# An antibody Fv against a DUF4325 domain

An aspartate on a helix of the target, a DUF4325 domain-containing protein from a Chloroflexota bacterium, accepted hydrogen bonds from both chains of the starting Fv. All structures here were predicted, and the binding outcomes were computed from them rather than measured.

Target: MDIALQAEPLYKDGSRSAGAQFAARLMAYLSESPDNRVVIDFSGVRTLGTGFADEAFGRLFLRLGAATFLSQLTFSNATRTVAASIDRAITMRVDSGASPEQFNNKVDS

Starting Fv: VH: QVQLVQSGAEVKKPGSSVKVSCKASGYDIIIFVINWVRQAPGQGLEWIGQINSFNGKTNYNAKFQGRVTITVDKSTTTAYMELSSLRSEDTAVYFCAGSLGILPKSFGHYWGQGTTVTVSS VL: DIQMTQSPSSLSASVGDRVTITCKASQDVSYYLAWYQQKPGKAPKFLIYYIDILRWGVPDRFSGSGSGTDFTLTISSLQPEDFATYFCQQVRSYPFTFGQGTKLEIK

The predicted pose of the binder on its target:
């Protein structure tokens, strides 16, 4: 399955709720068979909203599990800004129990 | 909470081997590309190589090719770096560094505490 | 191999100063450029990747800029905890290589 993200109505909506709906569609397809593959093409995508990226990719990563995500989902043609948004979304979910980052005199408040 | 915890300091003789471990906790190691980096006393950082913990693919700095083996044991969520034919010049602090293997070209989101390896007769 | 050269090798500054550290690559590294902070006896800490993207939780007084072969790390108002050694790193091509470091010291 190939998805041109720029053309997707849920991406054009761009809300957190739209991200959750996009993730639910991917989850249903990817969970039905280990042979199902999705390629998401980011051509023409300049930004991802933080909430959309979190729901579409961050939470999807947790729900699918790492093995399914890494073997069945592929991203192509992402700009550095879009790539960083995806990385941040997933890293934040992986870090959800992590300690705050270290700088001298760090303050959590 | 993701942490990378490394094995303790080692003192080795020239010509021997050292195997440093890097245990991931807080998440399964399969999500990481694990890089190994060393820092000799008073020197900068030198990349040794990496392993994609999901698929086992390795890339090595040619400087170490033939002397280094990087592995992962998924069942113990631990990566290893073994350096053979040790020389005094291999005396350094060895770090493991992990990044998510989802998008290429990211590095060092998580670091182990370092393992001091001293090579002396 | 792509050589990364930092300038200056060391720098003395006061709290509140704006400081700038430069990094030059021997070949085009596109946007595959990262910055790290390291304190004595500690592992490096990831600050910036893709030239100018701050790692989550890094204070916004840190910024990156540049393109291709010429890159800059800027600290807009130096804090006591910022005295450390800073490294740039390219991750475009194997072997991944670091700059030699810039030691930032209190004046």
């Amino acid at each position: 399955m190939d998805i041109a993200l720029q053309a997707e109505p849920l991406y054009k909506d761009g809300s957190r709720s739209a991200g959750a709906q996009f993730a639910a569609r991917l989850m249903a397809y990817l969970s039905e068979s280990p042979d199902n593959r999705v390629v998401i093409d980011f051509s023409g995508v300049r930004t991802l909203g933080t909430g959309f990226a979190d729901e579409a990719f961050g939470r999807l990563f947790l729900r699918l599990g790492a093995a399914t995500f890494l073997s069945q989902l592929t991203f192509s043609n992402a700009t550095r800004t879009v790539a960083a948004s995806i990385d941040r979304a997933i890293t934040m979910r992986v870090d959800s129990g992590a300690s705050p980052e270290q700088f001298n005199n760090k303050v959590d408040s | 909470q993701v942490q990378l915890v490394q094995s303790g300091a080692e003192v080795k003789k020239p010509g021997s081997s050292v195997k440093v471990s890097c245990k991931a906790s807080g998440y399964d190691i399969i999500i990481f590309v694990i890089n190994w980096v060393r820092q000799a006393p008073g020197q900068g950082l030198e990349w040794i190589g990496q392993i994609n913990s999901f698929n086992g693919k390795t890339n090595y700095n040619a400087k170490f090719q033939g002397r280094v083996t990087i592995t992962v044991d998924k069942s113990t969520t631990t990566a290893y770096m073994e350096l053979s034919s040790l020389r005094s010049e291999d005396t350094a602090v060895y770090f493991c560094a992990g990044s998510l293997g989802i998008l290429p070209k990211s590095f060092g989101h998580y670091w182990g505490q370092g393992t001091t390896v001293t090579v002396s007769s | 191999d792509i050589q990364m050269t930092q300038s200056p090798s060391s720098l003395s500054a006061s709290v509140g100063d704006r400081v700038t550290i430069t990094c030059k690559a021997s070949q085009d590294v596109s946007y595959y450029l990262a910055w790290y902070q390291q304190k004595p006896g500690k592992a490096p800490k990831f600050l910036i990747y893709y030239i100018d993207i701050l790692r989550w939780g890094v204070p916004d007084r840190f910024s990156g800029s540049g393109s291709g072969t010429d890159f800059t790390l800027t600290i807009s108002s130096l804090q006591p905890e910022d005295f450390a050694t800073y490294f740039c790193q390219q991750v475009r091509s194997y072997p991944f290589t670091f700059g030699q470091g810039t030691k930032l010291e209190i004046k």

Numbering is sequential along each chain, without an antibody scheme. The aspartate was target Asp87. To one side, the heavy chain covered a hydrophobic surface including target Phe61, Leu70, Phe75 and Ile90. To the other, the light chain met target Arg80 and Ala84.

## The heavy-chain loops

With heavy-chain I30W + F54T + G101R + Y110F, the first variant was a predicted regression from the starting design. Heavy-chain Trp30 lost the isoleucine's contacts with target Ala66 and Ala67, and Thr54 lost the phenylalanine's with target Leu70 and Ser71. Heavy-chain Arg101 only grazed target Leu70, while Phe110, lacking a hydroxyl, could not hydrogen-bond to target Asp95. Lost hydrophobic cover probably contributed, but no edit was isolated.

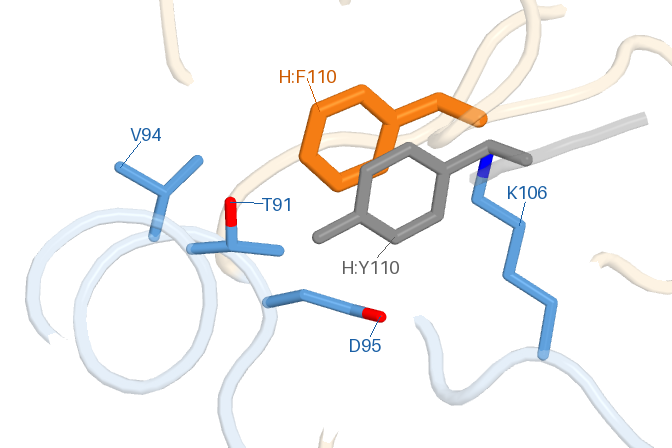
Heavy-chain Y110F, with the old side chain gray, the new one orange, and target Thr91, Val94, Asp95 and Lys106 blue. Only one of the repeated predictions is pictured each time, with dashes for its possible hydrogen bonds; the description keeps to bonds found in a majority of the models.

With heavy-chain L100N + H109R introduced, predicted affinity fell. Heavy-chain Leu100 had rested on target Ile90 and Thr91, whereas asparagine hydrogen-bonded to target Asp87 and Thr91. Heavy-chain Arg109 replaced the histidine's hydrogen bond to target Asp87 with a salt bridge, and light-chain Arg55 lost its bridge to target Asp95. The new polar pairings apparently did not repay the losses.

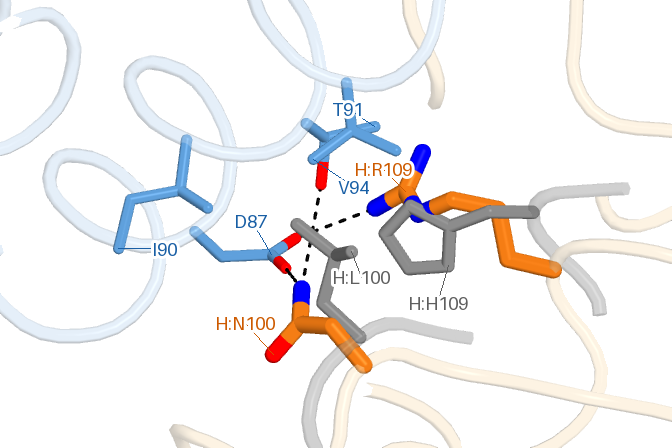
Heavy-chain L100N + H109R beside target Asp87, Ile90, Thr91 and Val94.

In modelled binding, the heavy-chain K57E + S99G variant was improved, and it became the running best. Neither position held a consistent target contact before or after, so the contacts did not explain the gain.

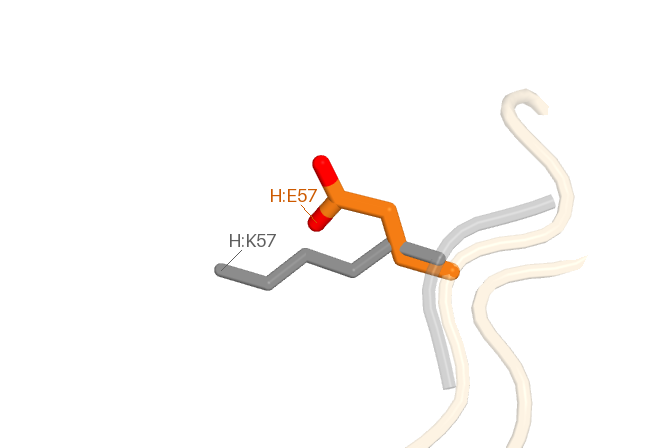
Heavy-chain K57E, with no target residue near enough to draw.

## The light-chain tyrosines and their heavy-chain partners

With heavy-chain Y27D and light-chain Y31W + Y49H + I51Q, predicted binding weakened sharply. Heavy-chain Tyr27 had lain against target Phe61, Leu62 and Val94, a nonpolar patch that the short, charged aspartate left. Light-chain His49 still touched target Asp87 but lost the tyrosine's hydrogen bond to it and its contact with Ala84. Light-chain Trp31 stayed on target Arg80 and Gln51 remained marginal, while light-chain Tyr50 lost its backbone hydrogen bond with that arginine.

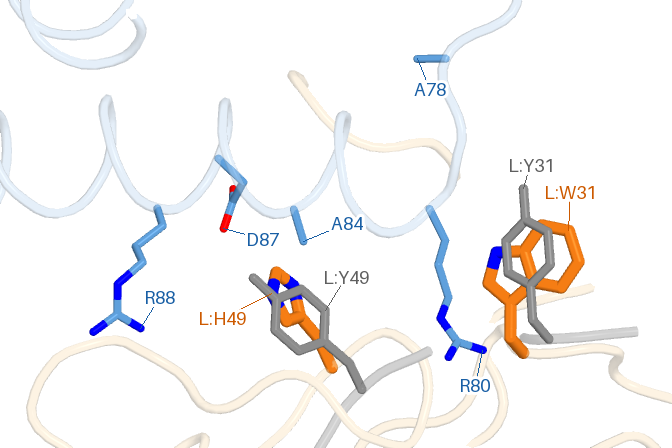
Light-chain Y49H + Y31W among target Ala78, Arg80, Ala84, Asp87 and Arg88.

Carrying heavy-chain L100Q + L103N and light-chain Y49W + Y50Q, the binder formed a predicted interaction far weaker than that of the running best. It could not be placed reliably, so its new contacts were unknown. The edits removed leucines that had met target Ala83, Asp87, Ile90 and Thr91, and tyrosines that had hydrogen-bonded with target Asp87 and Arg80.

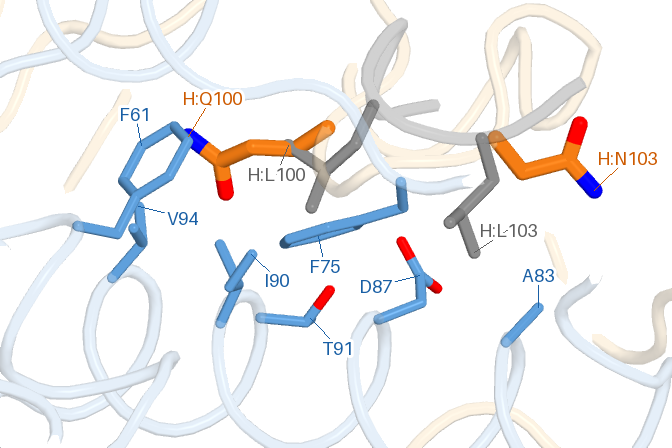
Heavy-chain L100Q + L103N with target Phe75, Ala83, Asp87, Ile90 and Thr91.

## The tip of CDR-H3

Heavy-chain I102P was a computed step back from the running best. Isoleucine had reached target Phe61, Phe69, Phe75 and Ile90, but proline met only Phe69 and Leu70. Neighbouring heavy-chain Leu103 also came off target Ala83. Proline's compact ring and constrained backbone probably fitted this aromatic cluster less well.

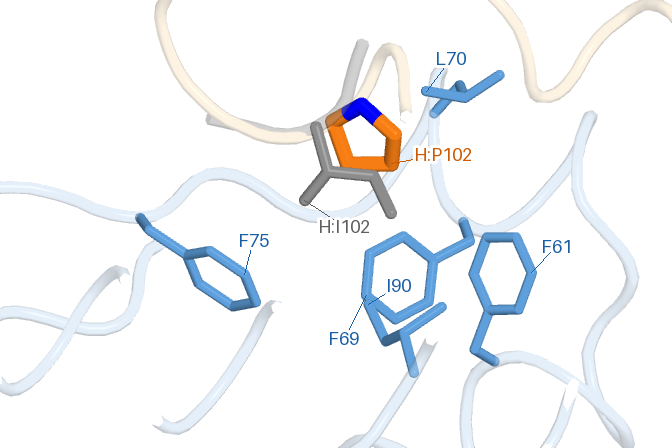
Heavy-chain I102P among target Phe61, Phe69, Leu70, Phe75 and Ile90.

With heavy-chain L103Q introduced, predicted affinity fell steeply. Leucine had touched target Ala83 and Asp87, and glutamine kept only the aspartate. Heavy-chain Ile102 also shifted from target Phe61 and Phe75 to Leu70. This lone edit suggested that a polar amide at position 103 unsettled the hydrophobic loop tip.

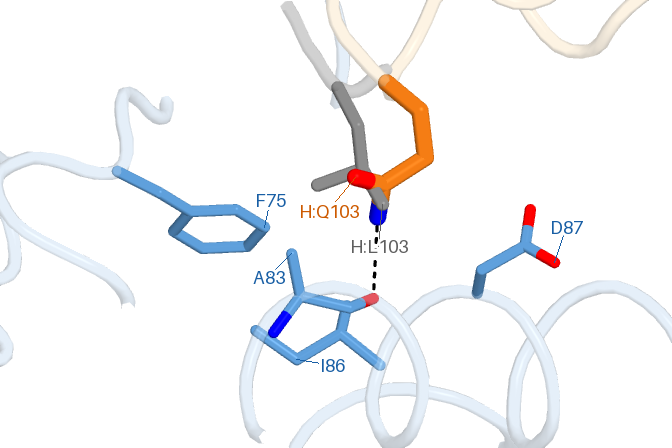
Heavy-chain L103Q beside target Phe75, Ala83, Ile86 and Asp87.

In modelled binding, the variant with heavy-chain Y27F + L100H + I102F and light-chain I53S was impaired. Heavy-chain Phe27 kept the tyrosine's contacts, but His100 traded target Ile90 for a hydrogen bond to Asp87. Heavy-chain Phe102 gave up target Phe69 and Phe75 while gaining Leu70. Light-chain Ser53 only brushed target Ala84, where isoleucine had sat, and light-chain Tyr50 lost its contact with target Ala83 and its backbone bond with Arg80. Any of these could have contributed.

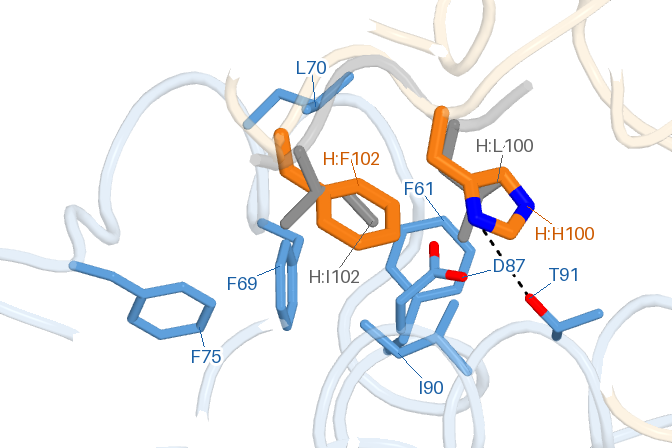
Heavy-chain I102F + L100H with target Phe61, Phe69, Leu70, Phe75, Asp87 and Ile90.

With heavy-chain L103F, predicted binding improved, and the edit was carried forward. Where leucine had met target Ala83 and Asp87, phenylalanine lay against Phe75, Ala78, Ala83 and Ile86. Together with the glutamine result, this suggested a nonpolar pocket that the larger ring filled more fully.

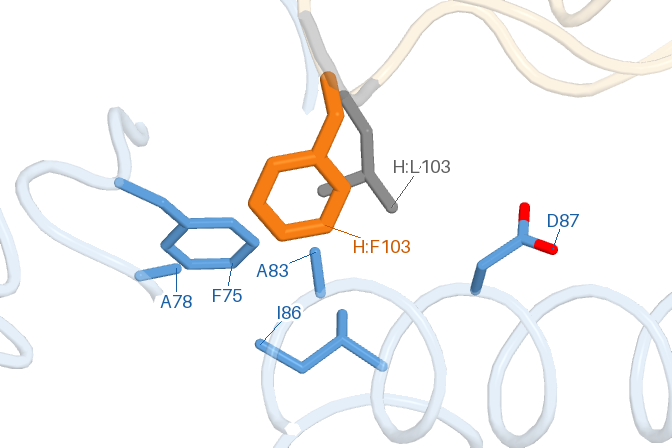
Heavy-chain L103F beside target Phe75, Ala78, Ala83, Ile86 and Asp87.

## The hydrophobic surface and its rim

Carrying heavy-chain Y27F + F103Y + Y110N and light-chain I53H, the binder was predicted to bind far more weakly than the running best. Heavy-chain Tyr103 hydrogen-bonded to the backbone of target Ala78 but lost Phe75 and Ile86, as though its hydroxyl had displaced the ring. Heavy-chain Asn110 kept the bond to target Asp95 without the tyrosine's packing, and heavy-chain Phe27 again preserved its contacts. Light-chain His53 retained target Ala84 but not Arg80, and light-chain Tyr49 and Tyr50 lost their hydrogen bonds.

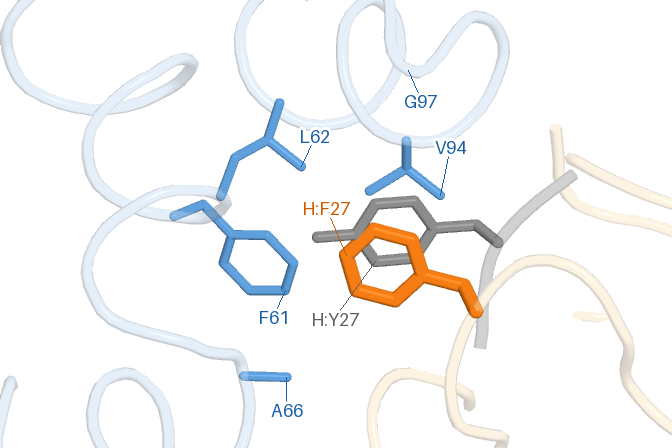
Heavy-chain Y27F beside target Phe61, Leu62, Ala66, Val94 and Gly97.

Heavy-chain I31F + F54R + G108N + H109Y was a large predicted regression from the running best. Heavy-chain position 31 moved from target Phe61 and Val94 to Ala66, Ala67 and Leu70. Heavy-chain Arg54 lost the phenylalanine's packing on target Ala67 and Leu70. Heavy-chain Asn108 made no lasting contact, and Tyr109 kept a hydrogen bond to target Asp87. Heavy-chain Leu100 left target Ile90 and Thr91 for Phe61. New polar links from the light chain to target Asp95 apparently did not offset this rearrangement.

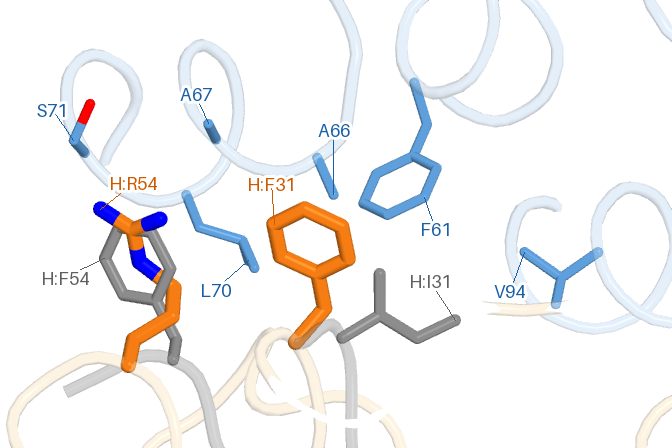
Heavy-chain I31F + F54R with target Phe61, Ala66, Ala67, Leu70, Ser71 and Val94.

With heavy-chain G26R + I102L and light-chain Y50R + D52G introduced, computed affinity dropped sharply, and no dependable binding geometry emerged. Heavy-chain Gly26 had skimmed the target near Val94, and heavy-chain Ile102 had met target Phe69, Phe75 and Ile90. Light-chain Tyr50 had lain against target Arg80, to which light-chain Asp52 formed a salt bridge. Removing that acid while adding an arginine nearby may have caused repulsion, though this was not isolated.

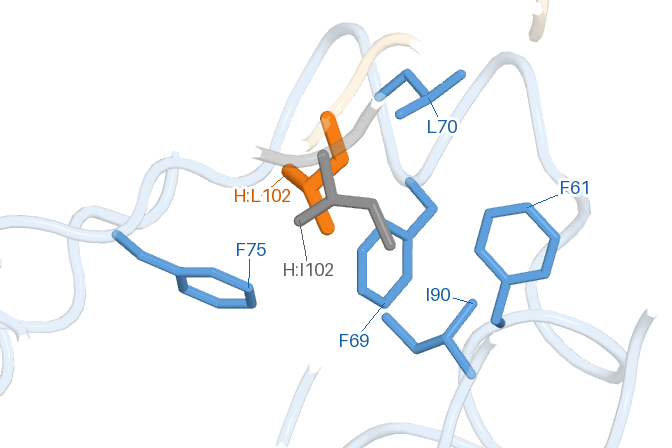
Heavy-chain I102L among target Phe61, Phe69, Leu70, Phe75 and Ile90.

## CDR-H3 around target Asp87

In predicted binding, the heavy-chain H109N variant was impaired. Histidine had hydrogen-bonded to target Asp87 and leaned on Thr91, whereas asparagine merely grazed Thr91. Heavy-chain Tyr110 also lost that threonine. It remained unclear whether the cost came from these contacts or from asparagine's effect on the loop.

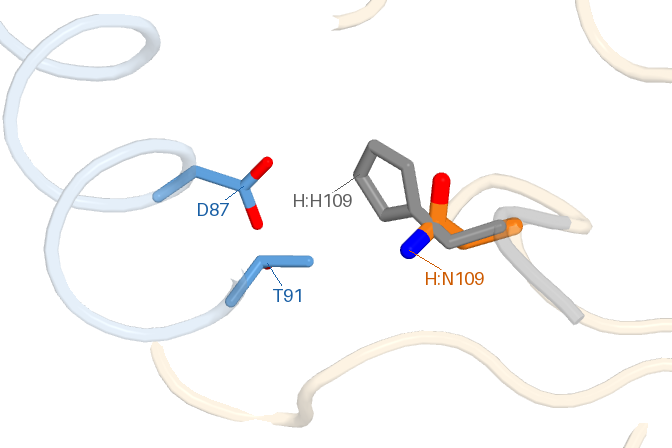
Heavy-chain H109N beside target Asp87 and Thr91.

With heavy-chain F32L + G101V + H109T and light-chain R92N, predicted binding improved, and all these edits entered the running best. Heavy-chain Val101 settled against target Leu70, which glycine had scarcely reached, and heavy-chain Ile102 gained that leucine while losing target Ile90. Heavy-chain Thr109 only grazed target Thr91 and lost the histidine's bond to Asp87, but light-chain Arg55 now formed a salt bridge with the aspartate. Heavy-chain position 32 and light-chain position 92 had no stable contact before or after. The added packing and salt bridge may have outweighed the losses, but no single edit could be credited.

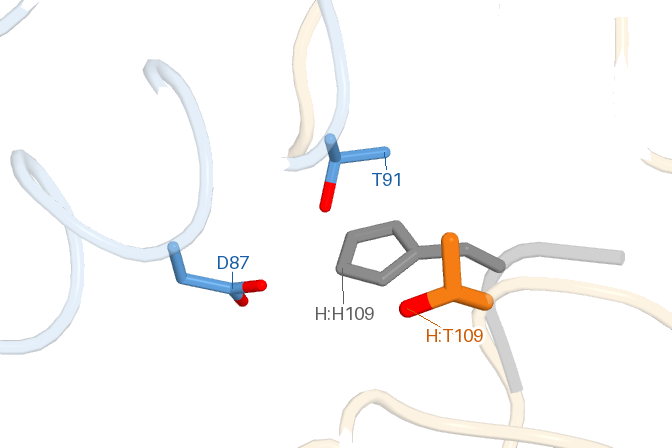
Heavy-chain H109T beside target Asp87 and Thr91.

Carrying the reversions heavy-chain G99S + F103L + T109H and light-chain N92R, the binder formed a weaker modelled interaction than the running best. Heavy-chain His109 regained its bond to target Asp87, but heavy-chain Leu103 lost the ring's contacts with target Phe75 and Ile86. Heavy-chain Ser99 and light-chain Arg92 made no persistent contact. The result agreed with the earlier preference for phenylalanine at heavy-chain position 103, although the other reversions may have contributed.

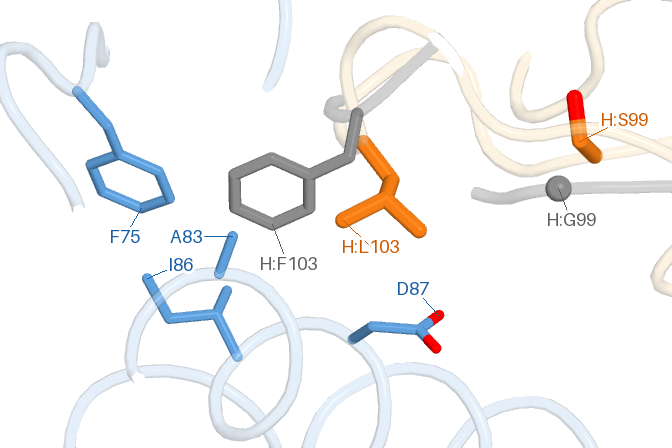
Heavy-chain F103L + G99S with target Phe75, Ala83, Ile86 and Asp87.

## The whole interface

The overall best design carried heavy-chain F32L + K57E + S99G + G101V + L103F + H109T and light-chain R92N. Its predicted binding was far better than that of the starting Fv.

Final Fv: VH: QVQLVQSGAEVKKPGSSVKVSCKASGYDIIILVINWVRQAPGQGLEWIGQINSFNGETNYNAKFQGRVTITVDKSTTTAYMELSSLRSEDTAVYFCAGGLVIFPKSFGTYWGQGTTVTVSS VL: DIQMTQSPSSLSASVGDRVTITCKASQDVSYYLAWYQQKPGKAPKFLIYYIDILRWGVPDRFSGSGSGTDFTLTISSLQPEDFATYFCQQVNSYPFTFGQGTKLEIK

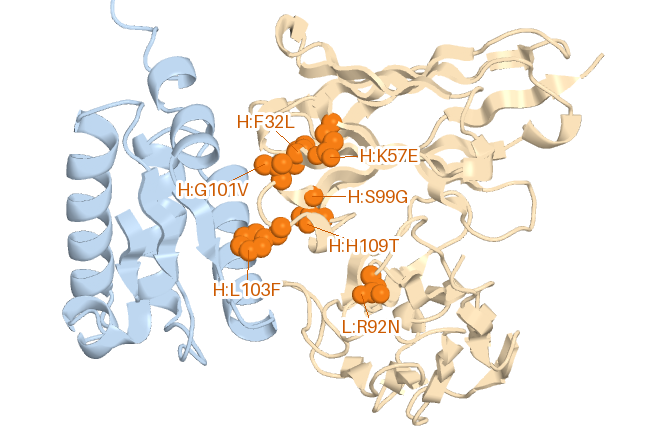
The final complex, with the target pale blue, the binder pale orange and side chains that differ from the start as orange spheres.

The predictions favored a hydrophobic CDR-H3 tip. Single edits supported phenylalanine at heavy-chain position 103, against target Phe75, Ala83 and Ile86, and isoleucine over proline at heavy-chain position 102. Combined edits gave less direct support for nonpolar packing by heavy-chain Tyr27, Ile30, Ile31, Phe54, Leu100 and Val101 across target Phe61, Ala66, Leu70, Ile90 and Val94.

The favored design also partnered the target's charges. Light-chain Tyr50 and Asp52 met target Arg80, light-chain Tyr49 and Arg55 met target Asp87, and heavy-chain Tyr110 met target Asp95. At heavy-chain position 109, asparagine alone was disfavored, yet the best design carried threonine and did without the histidine's hydrogen bond.

The predictions most clearly disfavored glutamine at heavy-chain position 103. More broadly, they went against variants that exchanged hydrophobic packing for polar side chains, even where new hydrogen bonds formed, or that replaced light-chain Tyr49 or Tyr50.